The target is the antitoxin Xre/MbcA/ParS-like toxin-binding domain-containing protein from Croceicoccus pelagius.

Target sequence: MLSANVAIGIRQVTRNFLYSPAELTDRLDLHFNEATVLKLNKLKTRALLSSIVDDLRVIVGDRSVVNWIRASNPSFEGRSAIEVMLGDAHGVERVQRYVKAVAINPW

Starting nanobody, numbered sequentially along the chain: DVQLQESGGGSVQAGGSLTLSCTASGLLVDGLLMGWYRQAPGKERELIATILSNGRTKYKDSVQGRFIITRDNTGDNTKSTVTLQMNRLKPEDTAVYYCNTKDPLSGVQTWGQGTRVTVSS

Predicted complex (target, then binder):
Amino acid sequence: MLSANVAIGIRQVTRNFLYSPAELTDRLDLHFNEATVLKLNKLKTRALLSSIVDDLRVIVGDRSVVNWIRASNPSFEGRSAIEVMLGDAHGVERVQRYVKAVAINPW
Amino acid sequence: DVQLQESGGGSVQAGGSLTLSCTASGLLVDGLLMGWYRQAPGKERELIATILSNGRTKYKDSVQGRFIITRDNTGDNTKSTVTLQMNRLKPEDTAVYYCNTKDPLSGVQTWGQGTRVTVSS
């Protein structure tokens, strides 16, 4: 488990929300080649995508996560988040920073 | 797109209570911020209360403790209803109250037609 300073098991749940590759494929509704391009077996990529999924669940709810990831977004010059993640160098990091910023202040 | 149906409002004496309701209809409306702004004559429209998809709320300081916003996202994602319970109303609460939705990620907003609330001394 984590350091001795973790107060109770409930708090540690948020620290290690690392979804498996299969869970990320399901929650983001990834096509086979999208999963391949994202290289879901890399730990850093899984951590970033897990952060994105968890923040989106809080902001828009479980049912809207897939729609948001695929919708045209003015913040990405009209592209969807999935297009940015697949097409840009460091696209997953860009999307993660964007979603995290909204999660901190969604108002 | 998003359609808003507002109800409630009216006139009440100071100290009384009123309930406003707003139903948003459309694709994936349960993911939107929903709430109310109000505008008194000659004043700017101001945020009164808003509620996130997950139930977190934000209130204008002057209504905190008196107004309660709640949200019902049950069923499918094509309808969401918010209710504003307004208690201990004051003449200063007299305004037109506008239901509002906001996509928290894109910032796109939709506004209701407005519901008049009058609080007399």

Every structure and binding effect here is computed rather than measured.

Judge the Asp30→Val/Thr57→Ile variant of the nanobody. Asp30 in CDR1 forms a salt bridge with target Arg63, and Thr57 in CDR2 grazes target Trp107. Does binding drop?

Prediction: Yes, it drops. Val30 only brushes target Val60 and Ser64, and Ile57 stays peripheral, so the lost charge pair is the likely cost. The starting design remains the parent, the best design so far, on which each step builds.

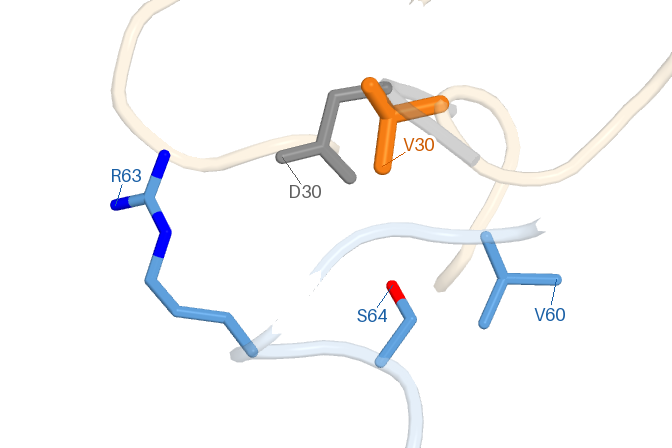
Asp30→Val near target Val60, Arg63 and Ser64, with the old side chain gray, the new one orange and target residues blue. Only one of the repeated predictions is pictured each time, with dashes for its possible hydrogen bonds; some don't hold up in repeat predictions, and the text doesn't count them.

In CDR3, Ser106 skims target Pro74, while Gln109 makes no lasting contact. Is binding lost with Ser106→Thr/Gln109→Glu?

Prediction: No, it's roughly preserved. Thr106 reaches more target residues, but only lightly, and Glu109 finds no partner. The parent stays.

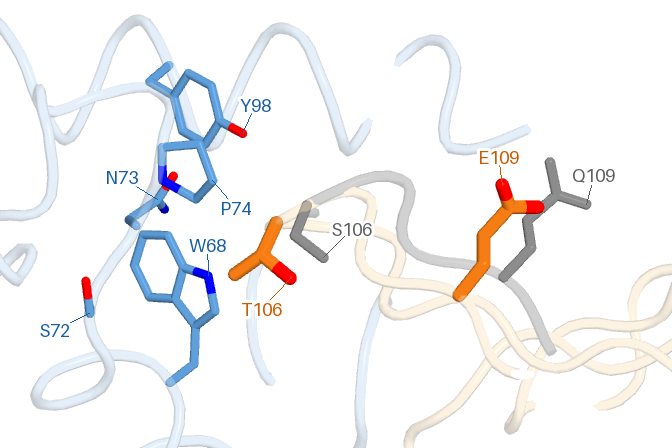
Ser106→Thr/Gln109→Glu with target Trp68, Asn73, Pro74 and Tyr98.

Leu52 in CDR2 rests against target Pro106 and Trp107, and the binder's Ser106 lies near target Pro74. Does Leu52→Tyr/Ser106→Tyr weaken binding?

Prediction: Yes, severely. The variant has no reliable modelled placement on the target. One or both rings may be too bulky, but that is a guess.

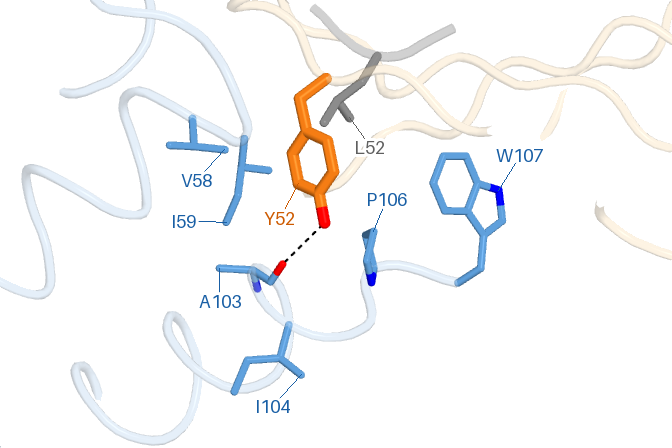
Leu52→Tyr near target Val58, Ile59, Pro106 and Trp107.

In CDR3, Lys102 hydrogen-bonds to the backbone of target Trp107. Leu105 nestles against target Ile59, Trp68 and Val102, with a backbone hydrogen bond to target Tyr98. What's the effect of Lys102→Phe/Leu105→Ile on binding?

Prediction: Negative, and strongly so. No convincing complex emerges. Phenylalanine cannot replace lysine's side-chain hydrogen bond, though either substitution could be responsible.

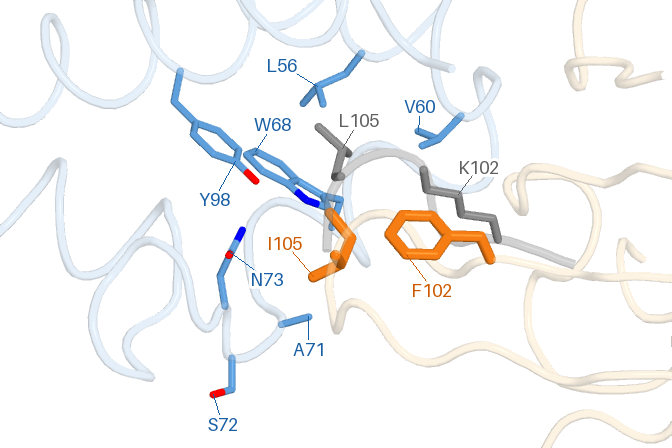
Lys102→Phe/Leu105→Ile laid onto the parent's pose, near target Val60, Trp68 and Tyr98.

Leu33 in CDR1 leans on target Trp107, and Asn54 in CDR2 just reaches target Val58. Would swapping in Leu33→Ile/Asn54→Glu be an upgrade for binding?

Prediction: No, a downgrade. Glu54 settles against target Val58 and the binder's Thr50 gains a hydrogen bond to target Trp107, but Ile33 hardly meets that tryptophan. The lost packing may outweigh the gains.

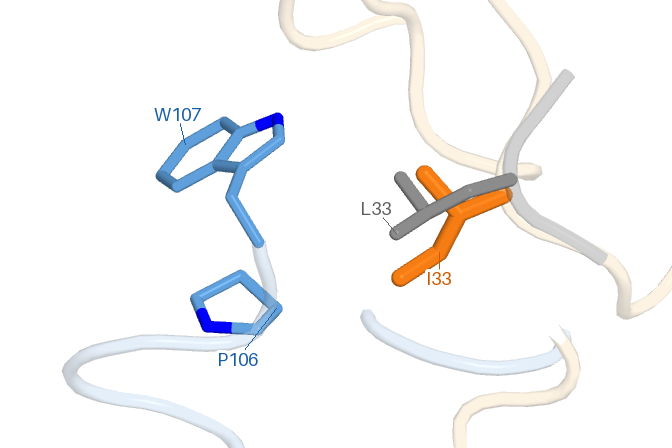
Leu33→Ile beside target Pro106 and Trp107.

Judge the Thr50→Val/Lys58→Asn variant, which replaces two CDR2 residues lying against target Trp107. Does binding drop?

Prediction: Yes, it drops. The binding geometry becomes uncertain. Losing threonine's hydroxyl or lysine's long chain could disturb the cradle around the tryptophan.

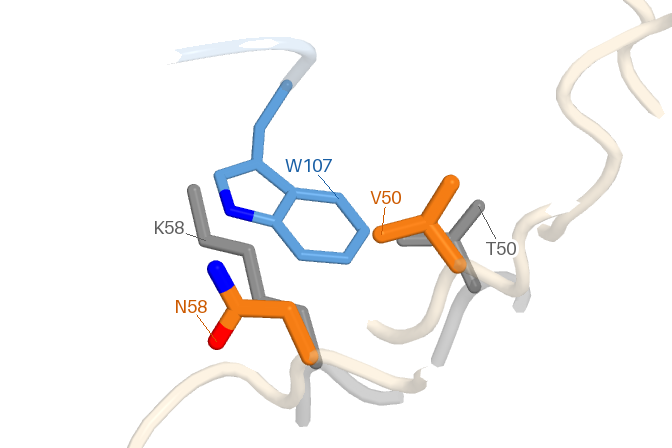
Thr50→Val/Lys58→Asn around target Trp107.

Leu28 in CDR1 contacts target Asn67, Arg56 in CDR2 lies against target Trp107, and Ser106 skims target Pro74. Is binding lost with Leu28→Phe/Arg56→Leu/Ser106→Thr?

Prediction: No, it's gained, and this variant becomes the parent. Phe28 keeps the asparagine contact, Leu56 adds target Ala4 and Ile8, and Thr106 presses on target Asn73 and Pro74. The binder's Ser53 also hydrogen-bonds to the backbone of target Val60. Broader nonpolar contact plausibly helps, but no substitution can take the credit alone.

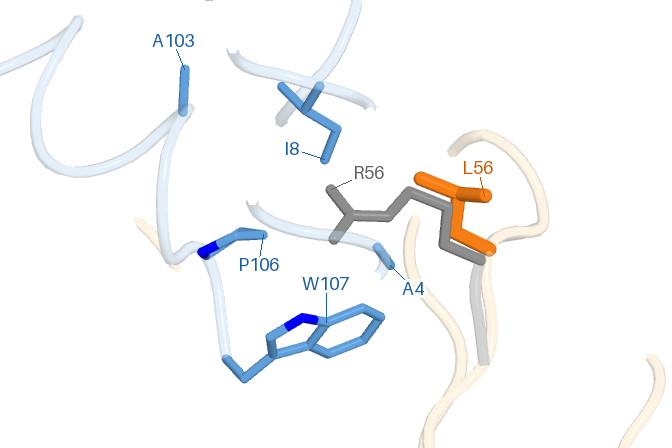
Arg56→Leu with target Ala4, Ile8 and Trp107.

The binder's Leu56 now touches target Ala4, Ile8 and Trp107, while Pro104 in CDR3 meets target Ile59. Does Leu56→Ile/Pro104→Phe weaken binding?

Prediction: No, it strengthens it, and both substitutions carry forward. Phe104 spreads across target Ile59, Val60, Val102 and Pro106, and the binder's Asn54 closes on target Val58. Ile56 retains only the tryptophan, and the binder's Leu105 loses some packing and its bond to target Tyr98. Covering the hydrophobic patch probably repays those losses.

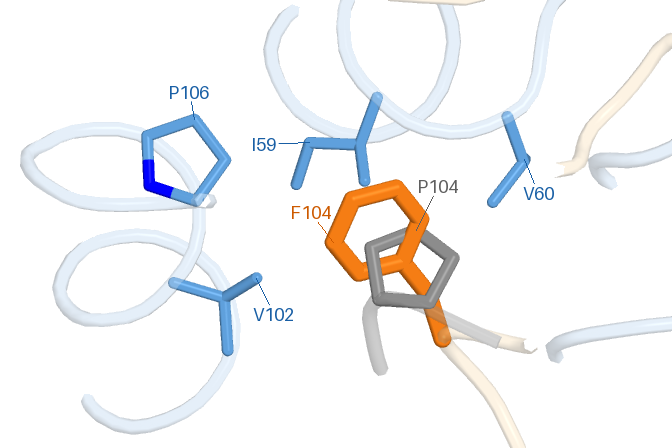
Pro104→Phe among target Ile59, Val60, Val102 and Pro106.

In CDR2, Thr50 sits against target Trp107 and Asn54 against target Val58. What does Thr50→Glu/Asn54→Leu do to binding?

Prediction: Negative, by a wide margin. Leu54 adds contacts with target Arg57 and Gly61, and Glu50 still meets target Trp107, but the binder's Ile56 lets go of that ring. A partly buried charge beside the tryptophan may be costly, though the contacts alone don't explain so large a fall.

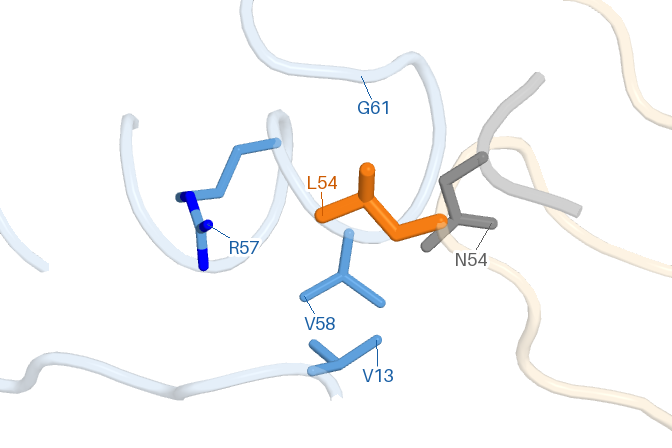
Asn54→Leu near target Arg57, Val58 and Gly61.

Gly31 in CDR1 grazes target Ile59, Val60 and Ser64, and Asn54 rests on target Val58. Suppose someone swaps in Gly31→Val/Asn54→Trp. Is that an upgrade for binding?

Prediction: No, a steep downgrade. The nanobody cannot be placed with confidence. Valine restricts a flexible backbone and tryptophan needs far more room, so either might upset the fit.

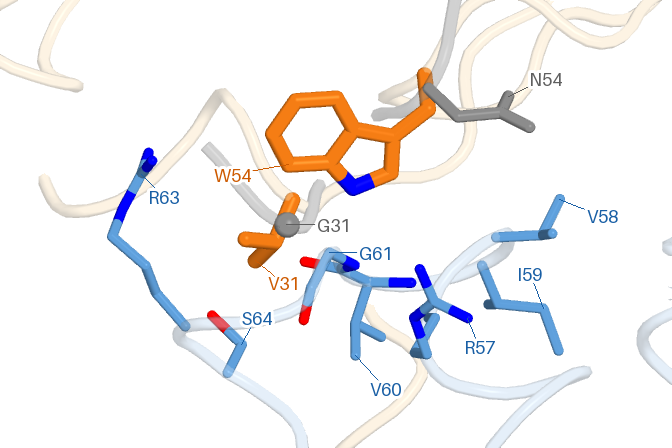
Gly31→Val/Asn54→Trp along target Val58, Ile59, Val60 and Ser64.

Judge the Asp30→Tyr/Leu33→Ile/Phe104→Tyr variant. In the parent, Asp30 pairs with target Arg63, Leu33 supports target Trp107, and Phe104 covers the hydrophobic patch. Does binding drop?

Prediction: Yes, sharply. There is no trustworthy structure to inspect, but tyrosine cannot keep the salt bridge, and Ile33 also appears in an earlier unfavorable step.

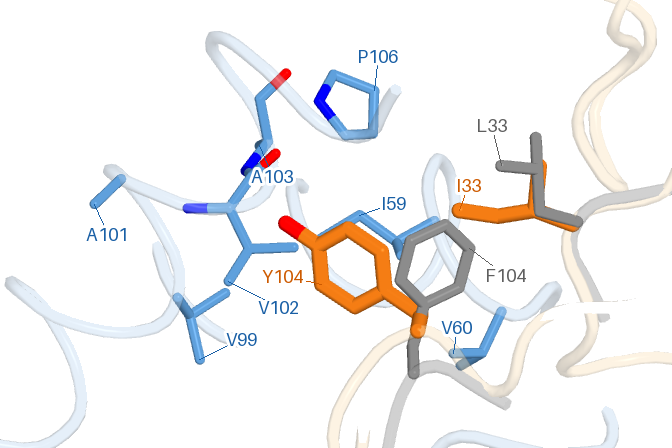
Leu33→Ile/Phe104→Tyr laid onto the parent's pose, near target Ile59, Val60, Val102 and Pro106.

Is binding lost with Leu33→Arg/Phe104→Tyr, which again alters the leucine on target Trp107 and the ring on the hydrophobic patch?

Prediction: Yes, it declines greatly. Arg33 hydrogen-bonds to the tryptophan's backbone, but packing against that residue from binder positions 33 and 52 disappears. Tyr104 holds only target Ile59 and Val102. Both substitutions bring polar groups to greasy surfaces, a likely mismatch.

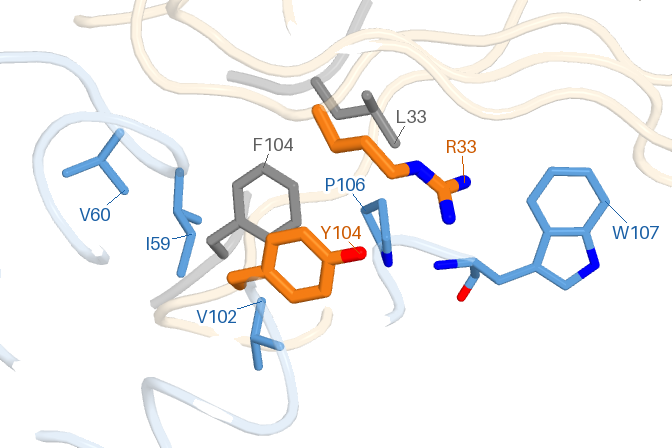
Leu33→Arg/Phe104→Tyr with target Ile59, Val102, Pro106 and Trp107.

The binder's Gly31 only brushes target Ile59, Val60 and Ser64, while its Phe104 spans the hydrophobic patch. Does Gly31→Tyr/Phe104→Leu weaken binding?

Prediction: No, it strengthens it, giving a new parent with a shifted pose. Tyr31 lies against target Val60, Asn67 and Trp68, hydrogen-bonding to the last two. Leu104 keeps target Val102 and Pro106 and adds a backbone hydrogen bond to target Trp68. The binder's Asp30 gains a bond to target Ser64, while its Leu52 leaves target Trp107. Tyrosine's ring and hydroxyl seem to suit this mixed surface, and the smaller leucine may allow the shift.

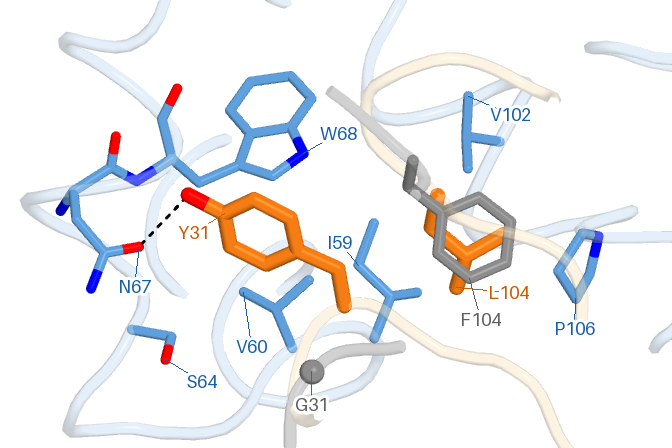
Gly31→Tyr/Phe104→Leu with target Val60, Asn67, Trp68, Val102 and Pro106.

Leu33 now contacts target Pro106 and Trp107, Ser53 in CDR2 skims target Ile59 and Val60, and Leu104 meets target Trp68, Val102 and Pro106. What's the effect of Leu33→Gly/Ser53→Tyr/Leu104→Met on binding?

Prediction: Negative, heavily so. Tyr53 finds target Val60 and Met104 stays on the patch, but Gly33 scarcely reaches the tryptophan and other CDR1 contacts loosen. Removing the side chain at 33 is a plausible cause.

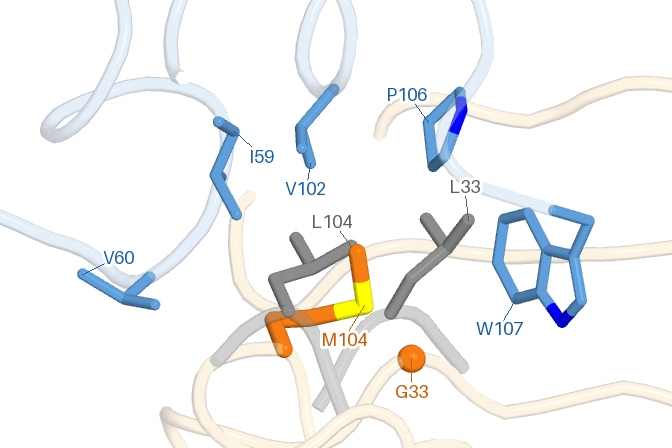
Leu33→Gly/Leu104→Met near target Ile59, Val102, Pro106 and Trp107.

The parent's Tyr31 engages target Val60, Asn67 and Trp68, and its Asn54 touches target Val58. Would Tyr31→Asp/Asn54→Tyr be an upgrade for binding?

Prediction: No, a major downgrade, with no dependable binding mode. Aspartate probably cannot match tyrosine's reach or packing, and a ring at 54 may add crowding.

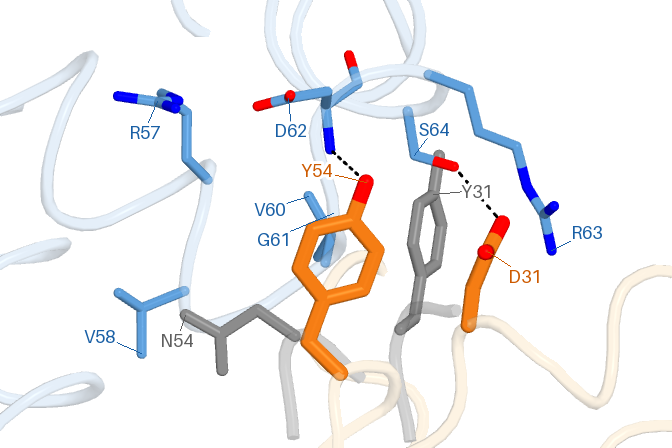
Tyr31→Asp/Asn54→Tyr near target Val58, Val60, Asp62 and Ser64.

Judge the Lys58→Asn/Leu104→Pro variant. Lys58 flanks target Trp107, and Leu104 sits on the patch with its backbone bonded to target Trp68. Does binding drop?

Prediction: Yes, it plunges, and the complex is too uncertain to read. Returning to proline likely sacrifices packing and constrains CDR3, while asparagine offers the tryptophan less surface.

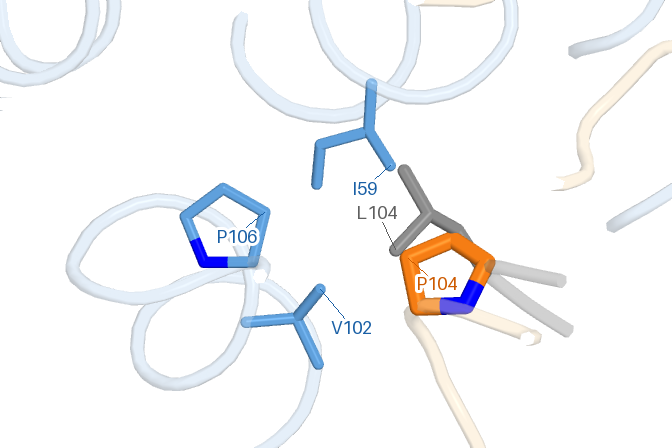
Leu104→Pro beside target Ile59, Val102 and Pro106.

The parent's Asp30 holds target Arg63 and Ser64, and its Asn54 contacts target Val58. Is binding lost with Asp30→Asn/Asn54→Leu?

Prediction: Yes, it declines steeply, leaving no clear docking arrangement. Asparagine has aspartate's size without its charge, which points to the salt bridge, but Leu54 also features in another large loss.

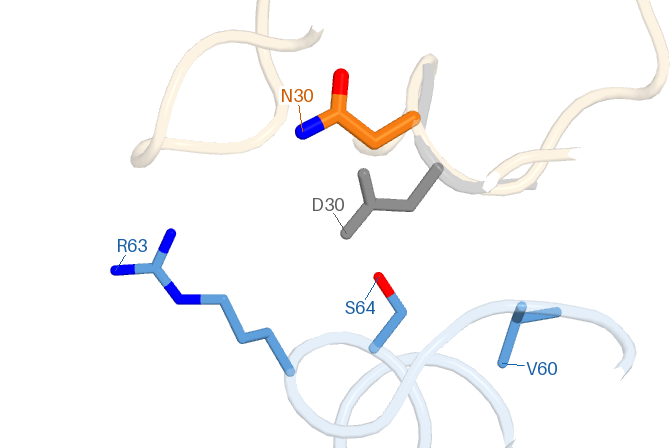
Asp30→Asn near target Val60, Arg63 and Ser64.

The best design carries Leu28→Phe/Gly31→Tyr/Arg56→Ile/Pro104→Leu/Ser106→Thr. It is predicted to bind far better than the start, with a confidently modelled interface.

Final sequence: DVQLQESGGGSVQAGGSLTLSCTASGLFVDYLLMGWYRQAPGKERELIATILSNGITKYKDSVQGRFIITRDNTGDNTKSTVTLQMNRLKPEDTAVYYCNTKDLLTGVQTWGQGTRVTVSS

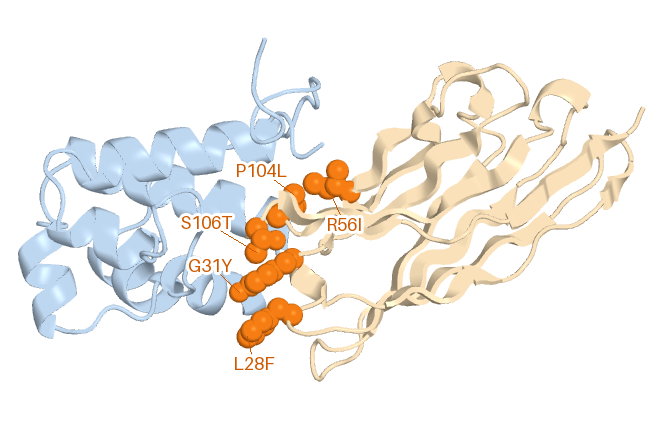
The final complex, with the target pale blue, the binder pale orange and side chains that differ from the start as orange spheres.

The predictions favor a binder that surrounds target Trp107, here with Leu33, Leu47, Thr50 and Lys58, while the binder's Lys102 bonds to the backbone of target Pro106 and Trp107. In CDR1, they favor a negative charge at 30 facing target Arg63, and tyrosine at 31 to pack and hydrogen-bond at target Asn67 and Trp68. In CDR3, they favor leucine or phenylalanine at 104 over target Val102 and Pro106, with the binder's Leu105 against target Trp68.

Because the substitutions come in groups, the cautions are inferences. The predictions argue against removing the charge at binder position 30, replacing Leu33, shortening Lys58, or putting tyrosine or proline at 104. Every variant that replaces the binder's Asn54 also fares worse, even when the new residue makes more contact with the target.